Biochemist: What surface of the target does this antibody Fv cover?

Structural biologist: A highly charged face of the PqqA binding protein from Hyphomicrobiales: an arginine-rich loop and strand, beside an acidic loop and its flanking helices. All structures and binding effects here are predictions, not measurements.

Biochemist: The target sequence is: MSGEAPPLSPAVVPRLPRGVRFSRDEARGRFVLLAPERILEPDEIAVEILRRIDGEATLGEIVDQLARDFAAPREEVAADVEEFLRGLNEKGMIEL

The starting Fv is: VH: QVQLQESGPGLVKPSQTLSLTCTVSAYDDDDYYTWNWIRQHPGKGLEWIGYIDDEGNTKYNPSLKSRVTISRDTSKNQFSLKLSSVTAADTAVYYCARKYGEGPFSSWGQGTTLTVSS VL: DIQMTQSPSSLSASVGDRVTITCRASQNIDIDLAWYQQKPGKVPKPLIYSADILKSGVPSRFSGSGSGTDFTLTISSLQPEDVATYFCHQSYSLPWTFGAGTKLELK

Numbering is sequential along each chain. H: and L: mark the heavy and light chains; target residues have no prefix. Each step modifies the reference, the best design so far, and is compared with it. What happens in step 1, with H:D31T, L:I53L and L:S56G?

Structural biologist: Initially H:D31 forms a salt bridge with R18, L:I53 rests against R51 and R52, and L:S56 hydrogen-bonds to E61. The variant ranks worse. Threonine touches R15 instead, leucine keeps only R51, and glycine releases E61. The lost polar contacts may be responsible.

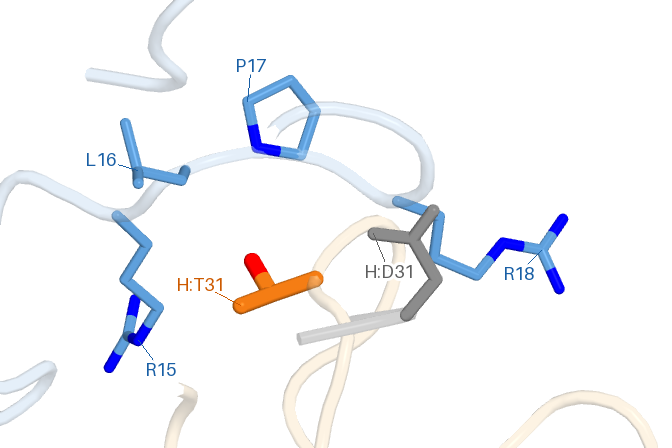
H:D31T near target R15 to R18 (blue), with the old side chain (gray) overlaid on the new (orange). Here and below, any dashes link polar atoms that lie close in one sampled model; a bond that most other predictions lack is treated as absent in the text.

Biochemist: Step 2 tries H:Y100D, L:D30N, L:D52Y and L:S56K. What follows?

Structural biologist: H:Y100 covers D54 and G55 and hydrogen-bonds to the L16 backbone; L:D30, L:D52 and L:S56 engage R24, R51 and E61, respectively. Predicted binding is greatly reduced, and no reliable pose emerges. Placing aspartate beside an acidic loop while removing the arginines' partners plausibly spoils the charge match.

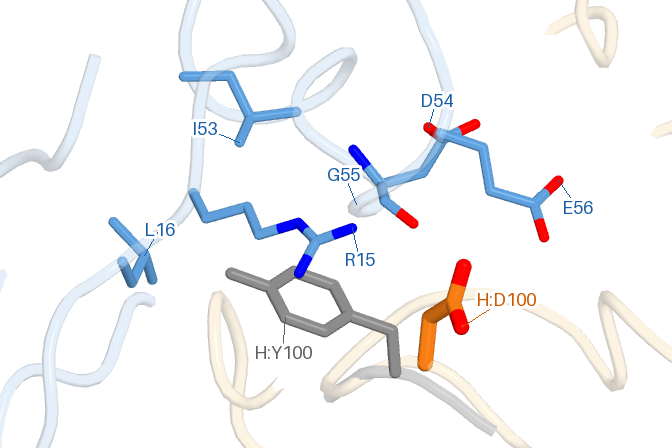
H:Y100D laid onto the reference pose, near L16, D54 and G55.

Biochemist: And step 3, H:D28S, H:Y33V and H:D54F?

Structural biologist: H:D28 pairs with R15 and H:D54 with R18, while H:Y33 grazes R15 and G55. This set is expected to reduce affinity. Serine and valine make no lasting contact, and phenylalanine lies against R18, probably a poor exchange for salt bridges.

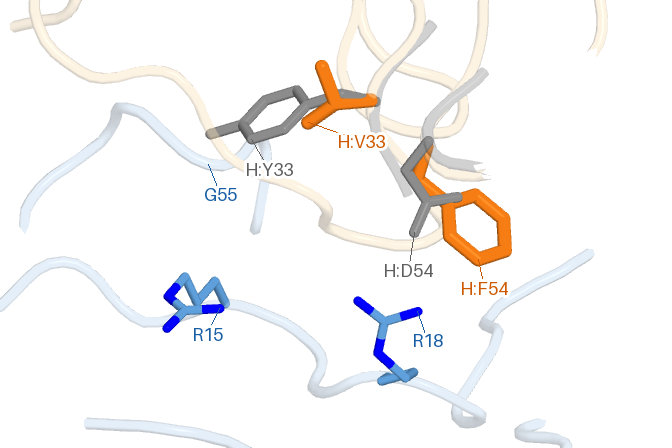
H:D54F and H:Y33V with R15, R18 and G55.

Biochemist: What about step 4: H:D31S, H:Y100F, H:E102N and L:I31P?

Structural biologist: H:D31 pairs with R18, H:Y100 spans L16, D54 and G55, H:E102 skims F22, and L:I31 touches R24. Predicted binding is improved, making this the reference. H:F100 gives up the hydroxyl's hydrogen bond but nestles among R15, L16, I53, D54 and G55. H:N102 bonds to the F22 backbone, L:P31 meets F31, and H:S31 makes only glancing contacts. Broader packing and backbone bonding seem to outweigh lost salt bridges to R18 and R24, though no mutation can be credited alone.

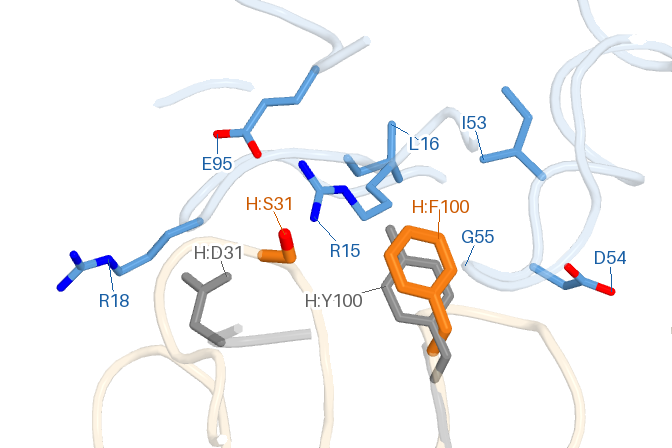
H:Y100F and H:D31S with R15, L16, R18 and I53 to G55.

Biochemist: How does step 5 fare, with H:Y32N, H:E55L and L:D30T?

Structural biologist: H:Y32 lies against L16 and R21, H:E55 touches R18 and pairs with R21, and L:D30 now hardly reaches R24. The result ranks better and is carried forward. H:N32 retains tyrosine's contacts and adds hydrogen bonds to R21 and the V20 backbone. H:L55 covers R18 and G19, while L:T30 is disengaged. A compact amide may suit this exposed backbone, but its effect is not isolated.

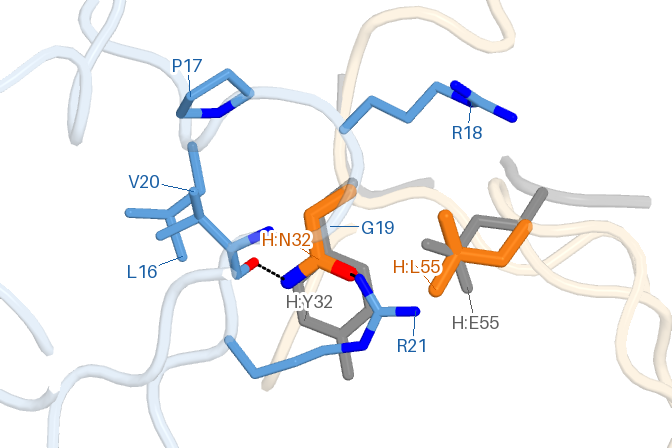
H:Y32N and H:E55L along L16 to R21.

Biochemist: Step 6 combines H:N32Y, H:L55E and H:P104A. With what effect?

Structural biologist: H:N32 and H:L55 hold the contacts just described; H:P104 has no steady partner. The variant is inferior by the score. Glutamate regains its R21 salt bridge, but tyrosine lacks the bonds to V20 and R21. That loss may matter, as might a looser CDR-H3 without proline.

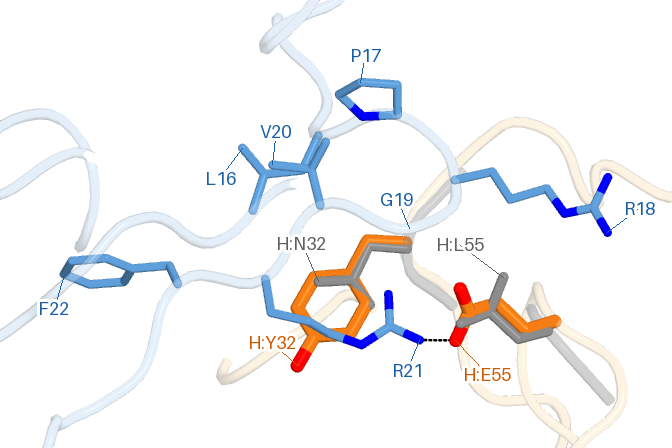
H:N32Y and H:L55E along L16 to F22.

Biochemist: What of H:D53E, H:L55T and L:K55H in step 7?

Structural biologist: H:D53 forms a salt bridge with R21, H:L55 covers R18 and G19, and L:K55 pairs with D54 and E56. This ranks far worse. Glutamate loses R21, threonine keeps only R18, and histidine merely brushes D54. Glutamate is perhaps too long, and a mostly neutral histidine a poor substitute for lysine.

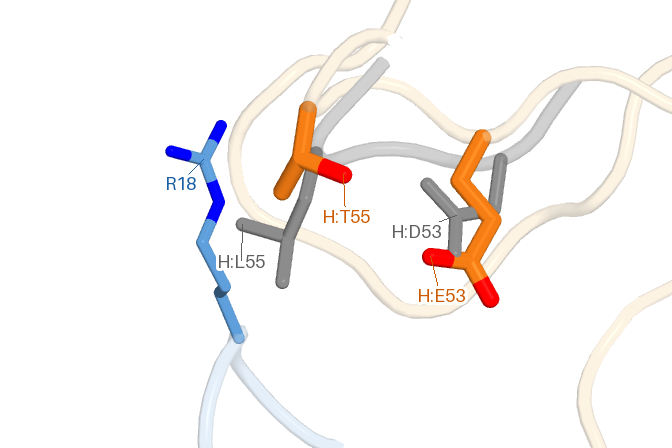
H:L55T and H:D53E near R18, with the reference overlaid on the new pose.

Biochemist: And step 8: H:D30V, H:N32W, L:S50I and L:Y92E?

Structural biologist: H:D30 bonds backbone to backbone with R18, H:N32 engages L16, V20 and R21, L:S50 bonds to R51, and L:Y92 leans on R24. The mutations are expected to reduce affinity sharply. The pose is too uncertain to assign contacts, although bulky tryptophan and isoleucine could crowd sites that small polar residues occupy.

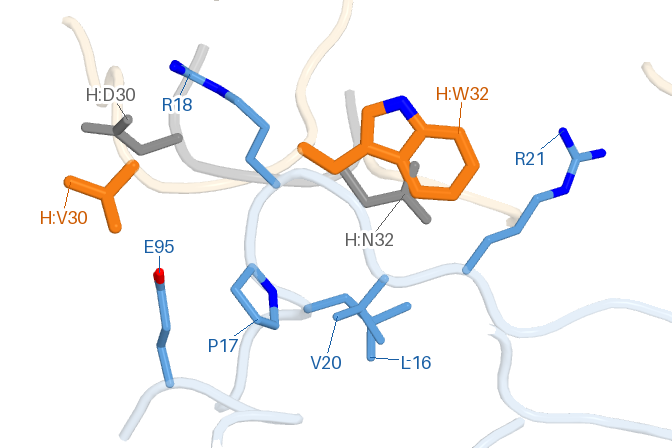
H:N32W and H:D30V with L16, R18, V20 and R21.

Biochemist: Step 9 brings H:S31V, H:S107G and L:L54M. How does it compare?

Structural biologist: In the reference, H:S31 hydrogen-bonds to R15, H:S107 grazes E56, and the L:L54 backbone bonds to Q65. Predicted binding is essentially unchanged, so the reference stays. Valine rests on R15, glycine is out of contact, and methionine preserves the backbone bond. These side chains apparently allow some variation.

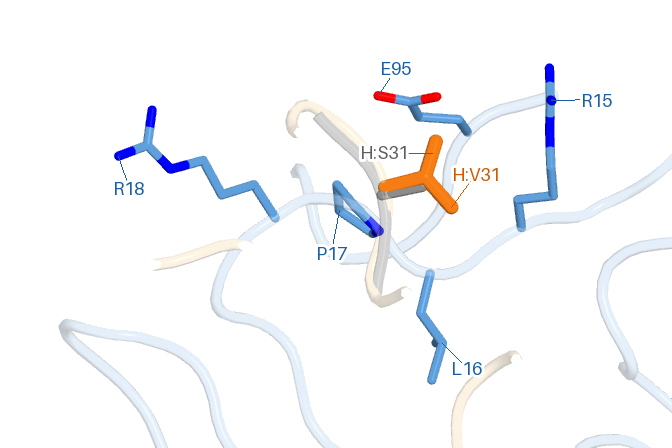
H:S31V beside R15 to R18 and E95.

Biochemist: What do H:N32Y, H:D54E, L:P31F and L:K55A do in step 10?

Structural biologist: H:N32 bonds to L16, V20 and R21, and H:D54 to R18, G19 and R21. L:P31 touches F31; L:K55 pairs with D54 and E56. The design is far inferior by the score. Glutamate keeps aspartate's contacts and phenylalanine adds R51, so suspicion falls on the salt bridges lost with alanine and the hydrogen bonds lost with tyrosine.

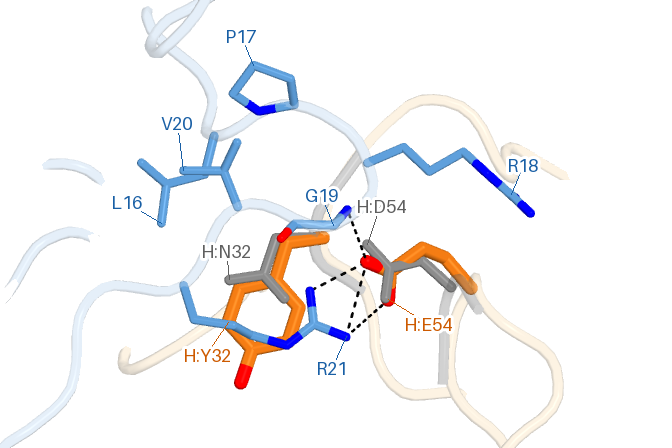
H:N32Y and H:D54E along L16 to R21.

Biochemist: And H:N32Y, H:F100Y and L:S91T, in step 11?

Structural biologist: H:N32 has those same bonds, H:F100 sits between the basic and acidic loops, and L:S91 has no stable contact. Predicted binding is reduced. H:Y100 keeps the packing and adds a bond to L16, and L:T91 stays uninvolved. H:Y32 again forfeits the bonds to V20 and R21, the likeliest visible cause.

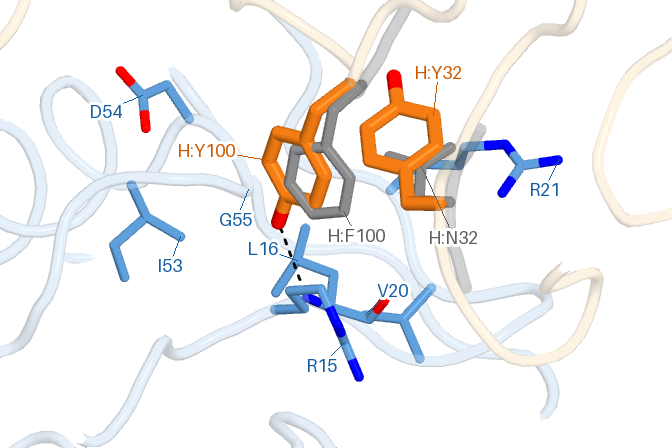
H:F100Y and H:N32Y with L16, V20, R21 and I53 to G55.

Biochemist: Step 12 has H:D29P, L:Y49R and L:L54Y. What happens?

Structural biologist: The backbones of H:D29 and L:L54 bond to R18 and Q65, respectively, and framework residue L:Y49 bonds to D54. The variant ranks much worse. Arginine forms salt bridges with D54 and E61, but the pose shifts, both backbone bonds disappear, and H:D28 and H:S31 lose their bonds to R15. New charge pairs apparently cannot compensate for a dislodged CDR-H1.

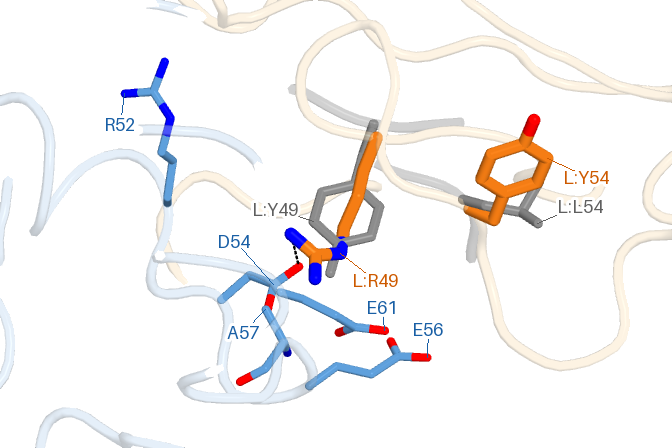
L:Y49R and L:L54Y near D54, A57 and E61, with the reference overlaid on the new pose.

Biochemist: How about step 13, with H:D53S, H:F100W and L:S56L?

Structural biologist: H:D53 pairs with R21, H:F100 contacts both loops, and L:S56 bonds to E61. Predicted binding is strongly reduced. Serine loses R21, tryptophan loses R15 and G55, and leucine touches E61 without bonding. H:N32 also loses bonds to L16 and R21, so the larger ring or the missing acid may unsettle its neighbours.

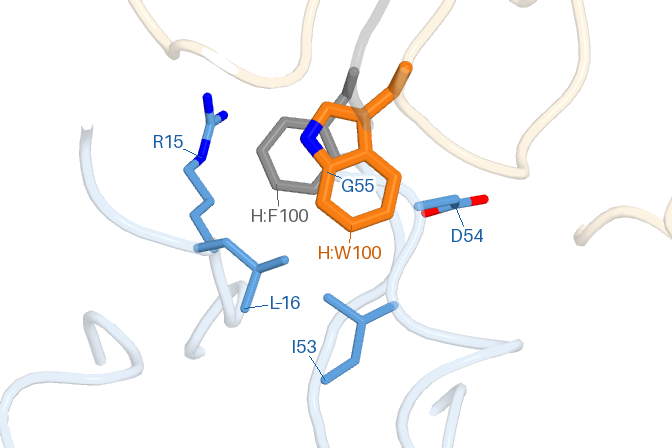
H:F100W among R15, L16 and I53 to G55.

Biochemist: What comes of step 14: H:D54Y, H:L55F, H:F100I and L:L54F?

Structural biologist: H:D54 and H:L55 cover R18 and G19, the aspartate also pairing with R21. H:F100 lies between the loops, and L:L54 bonds to Q65. This ranks far worse, with no trustworthy pose to explain why. Aromatics may crowd CDR-H2, and branched isoleucine may fill a flat ring's place poorly.

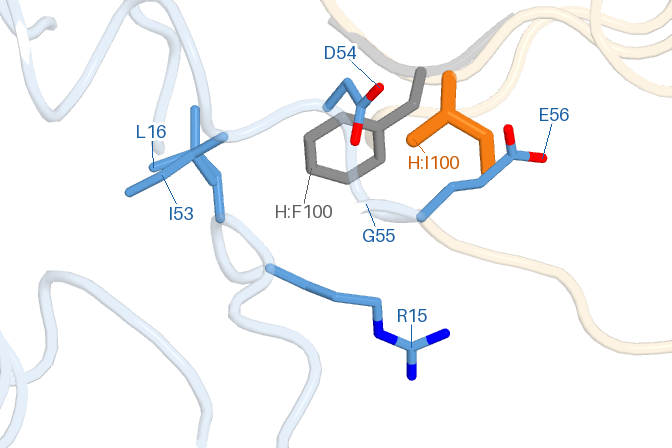
H:F100I with R15, L16 and I53 to E56.

Biochemist: And step 15, H:D28T, H:D53E and L:I53L?

Structural biologist: H:D28 pairs with R15, H:D53 pairs with R21, and L:I53 rests on R51 and R52. These mutations are expected to reduce affinity. Leucine preserves the packing, but threonine scarcely reaches R15 and glutamate again misses R21, which suggests the lost salt bridges are the cost.

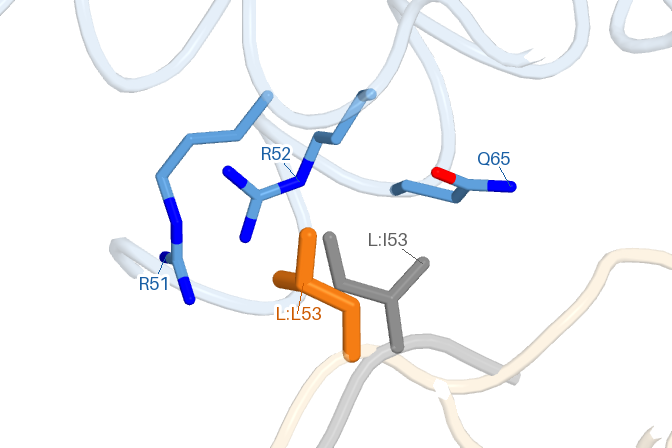
L:I53L beside R51, R52 and Q65.

Biochemist: Which design is best overall?

Structural biologist: The one from step 5, carrying H:D31S, H:Y32N, H:E55L, H:Y100F, H:E102N, L:D30T and L:I31P. It ranks far better than the start, and its interface is confidently predicted.

Its sequence is: VH: QVQLQESGPGLVKPSQTLSLTCTVSAYDDDSNYTWNWIRQHPGKGLEWIGYIDDLGNTKYNPSLKSRVTISRDTSKNQFSLKLSSVTAADTAVYYCARKFGNGPFSSWGQGTTLTVSS VL: DIQMTQSPSSLSASVGDRVTITCRASQNITPDLAWYQQKPGKVPKPLIYSADILKSGVPSRFSGSGSGTDFTLTISSLQPEDVATYFCHQSYSLPWTFGAGTKLELK

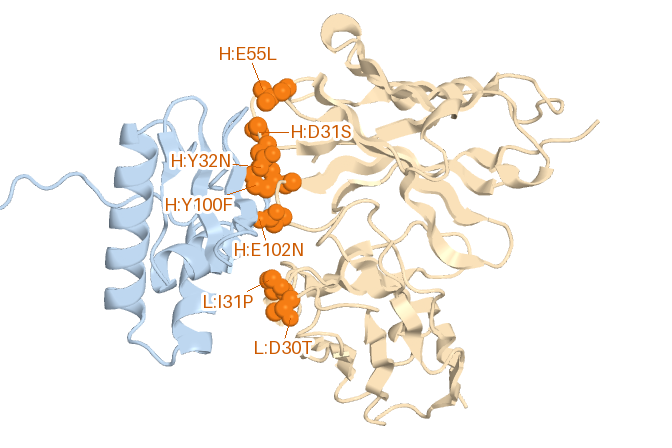
The final complex, with the target pale blue, the binder pale orange and mutated side chains as orange spheres.

Biochemist: So what does this target want from a binder?

Structural biologist: Because the mutations come in groups, individual preferences are inferences. Along the basic loop and strand, the predictions favor acids: H:D28 for R15, and H:D53 and H:D54 for R21. They also favor amides that reach exposed backbone, H:N32 and H:N102, with nonpolar packing from H:F100 between the loops, H:L55 on R18 and G19, and L:P31 on F31. Across the site, positive L:K55 matches D54 and E56, L:Y49 supports D54, and acidic L:D52 meets R51.

They disfavor removing those charge partners, lengthening H:D53, putting aromatics in place of H:N32, and using an acidic, branched or oversized residue where H:F100 sits. They favor keeping CDR-H1 bonded to the target's backbone over adding salt bridges elsewhere.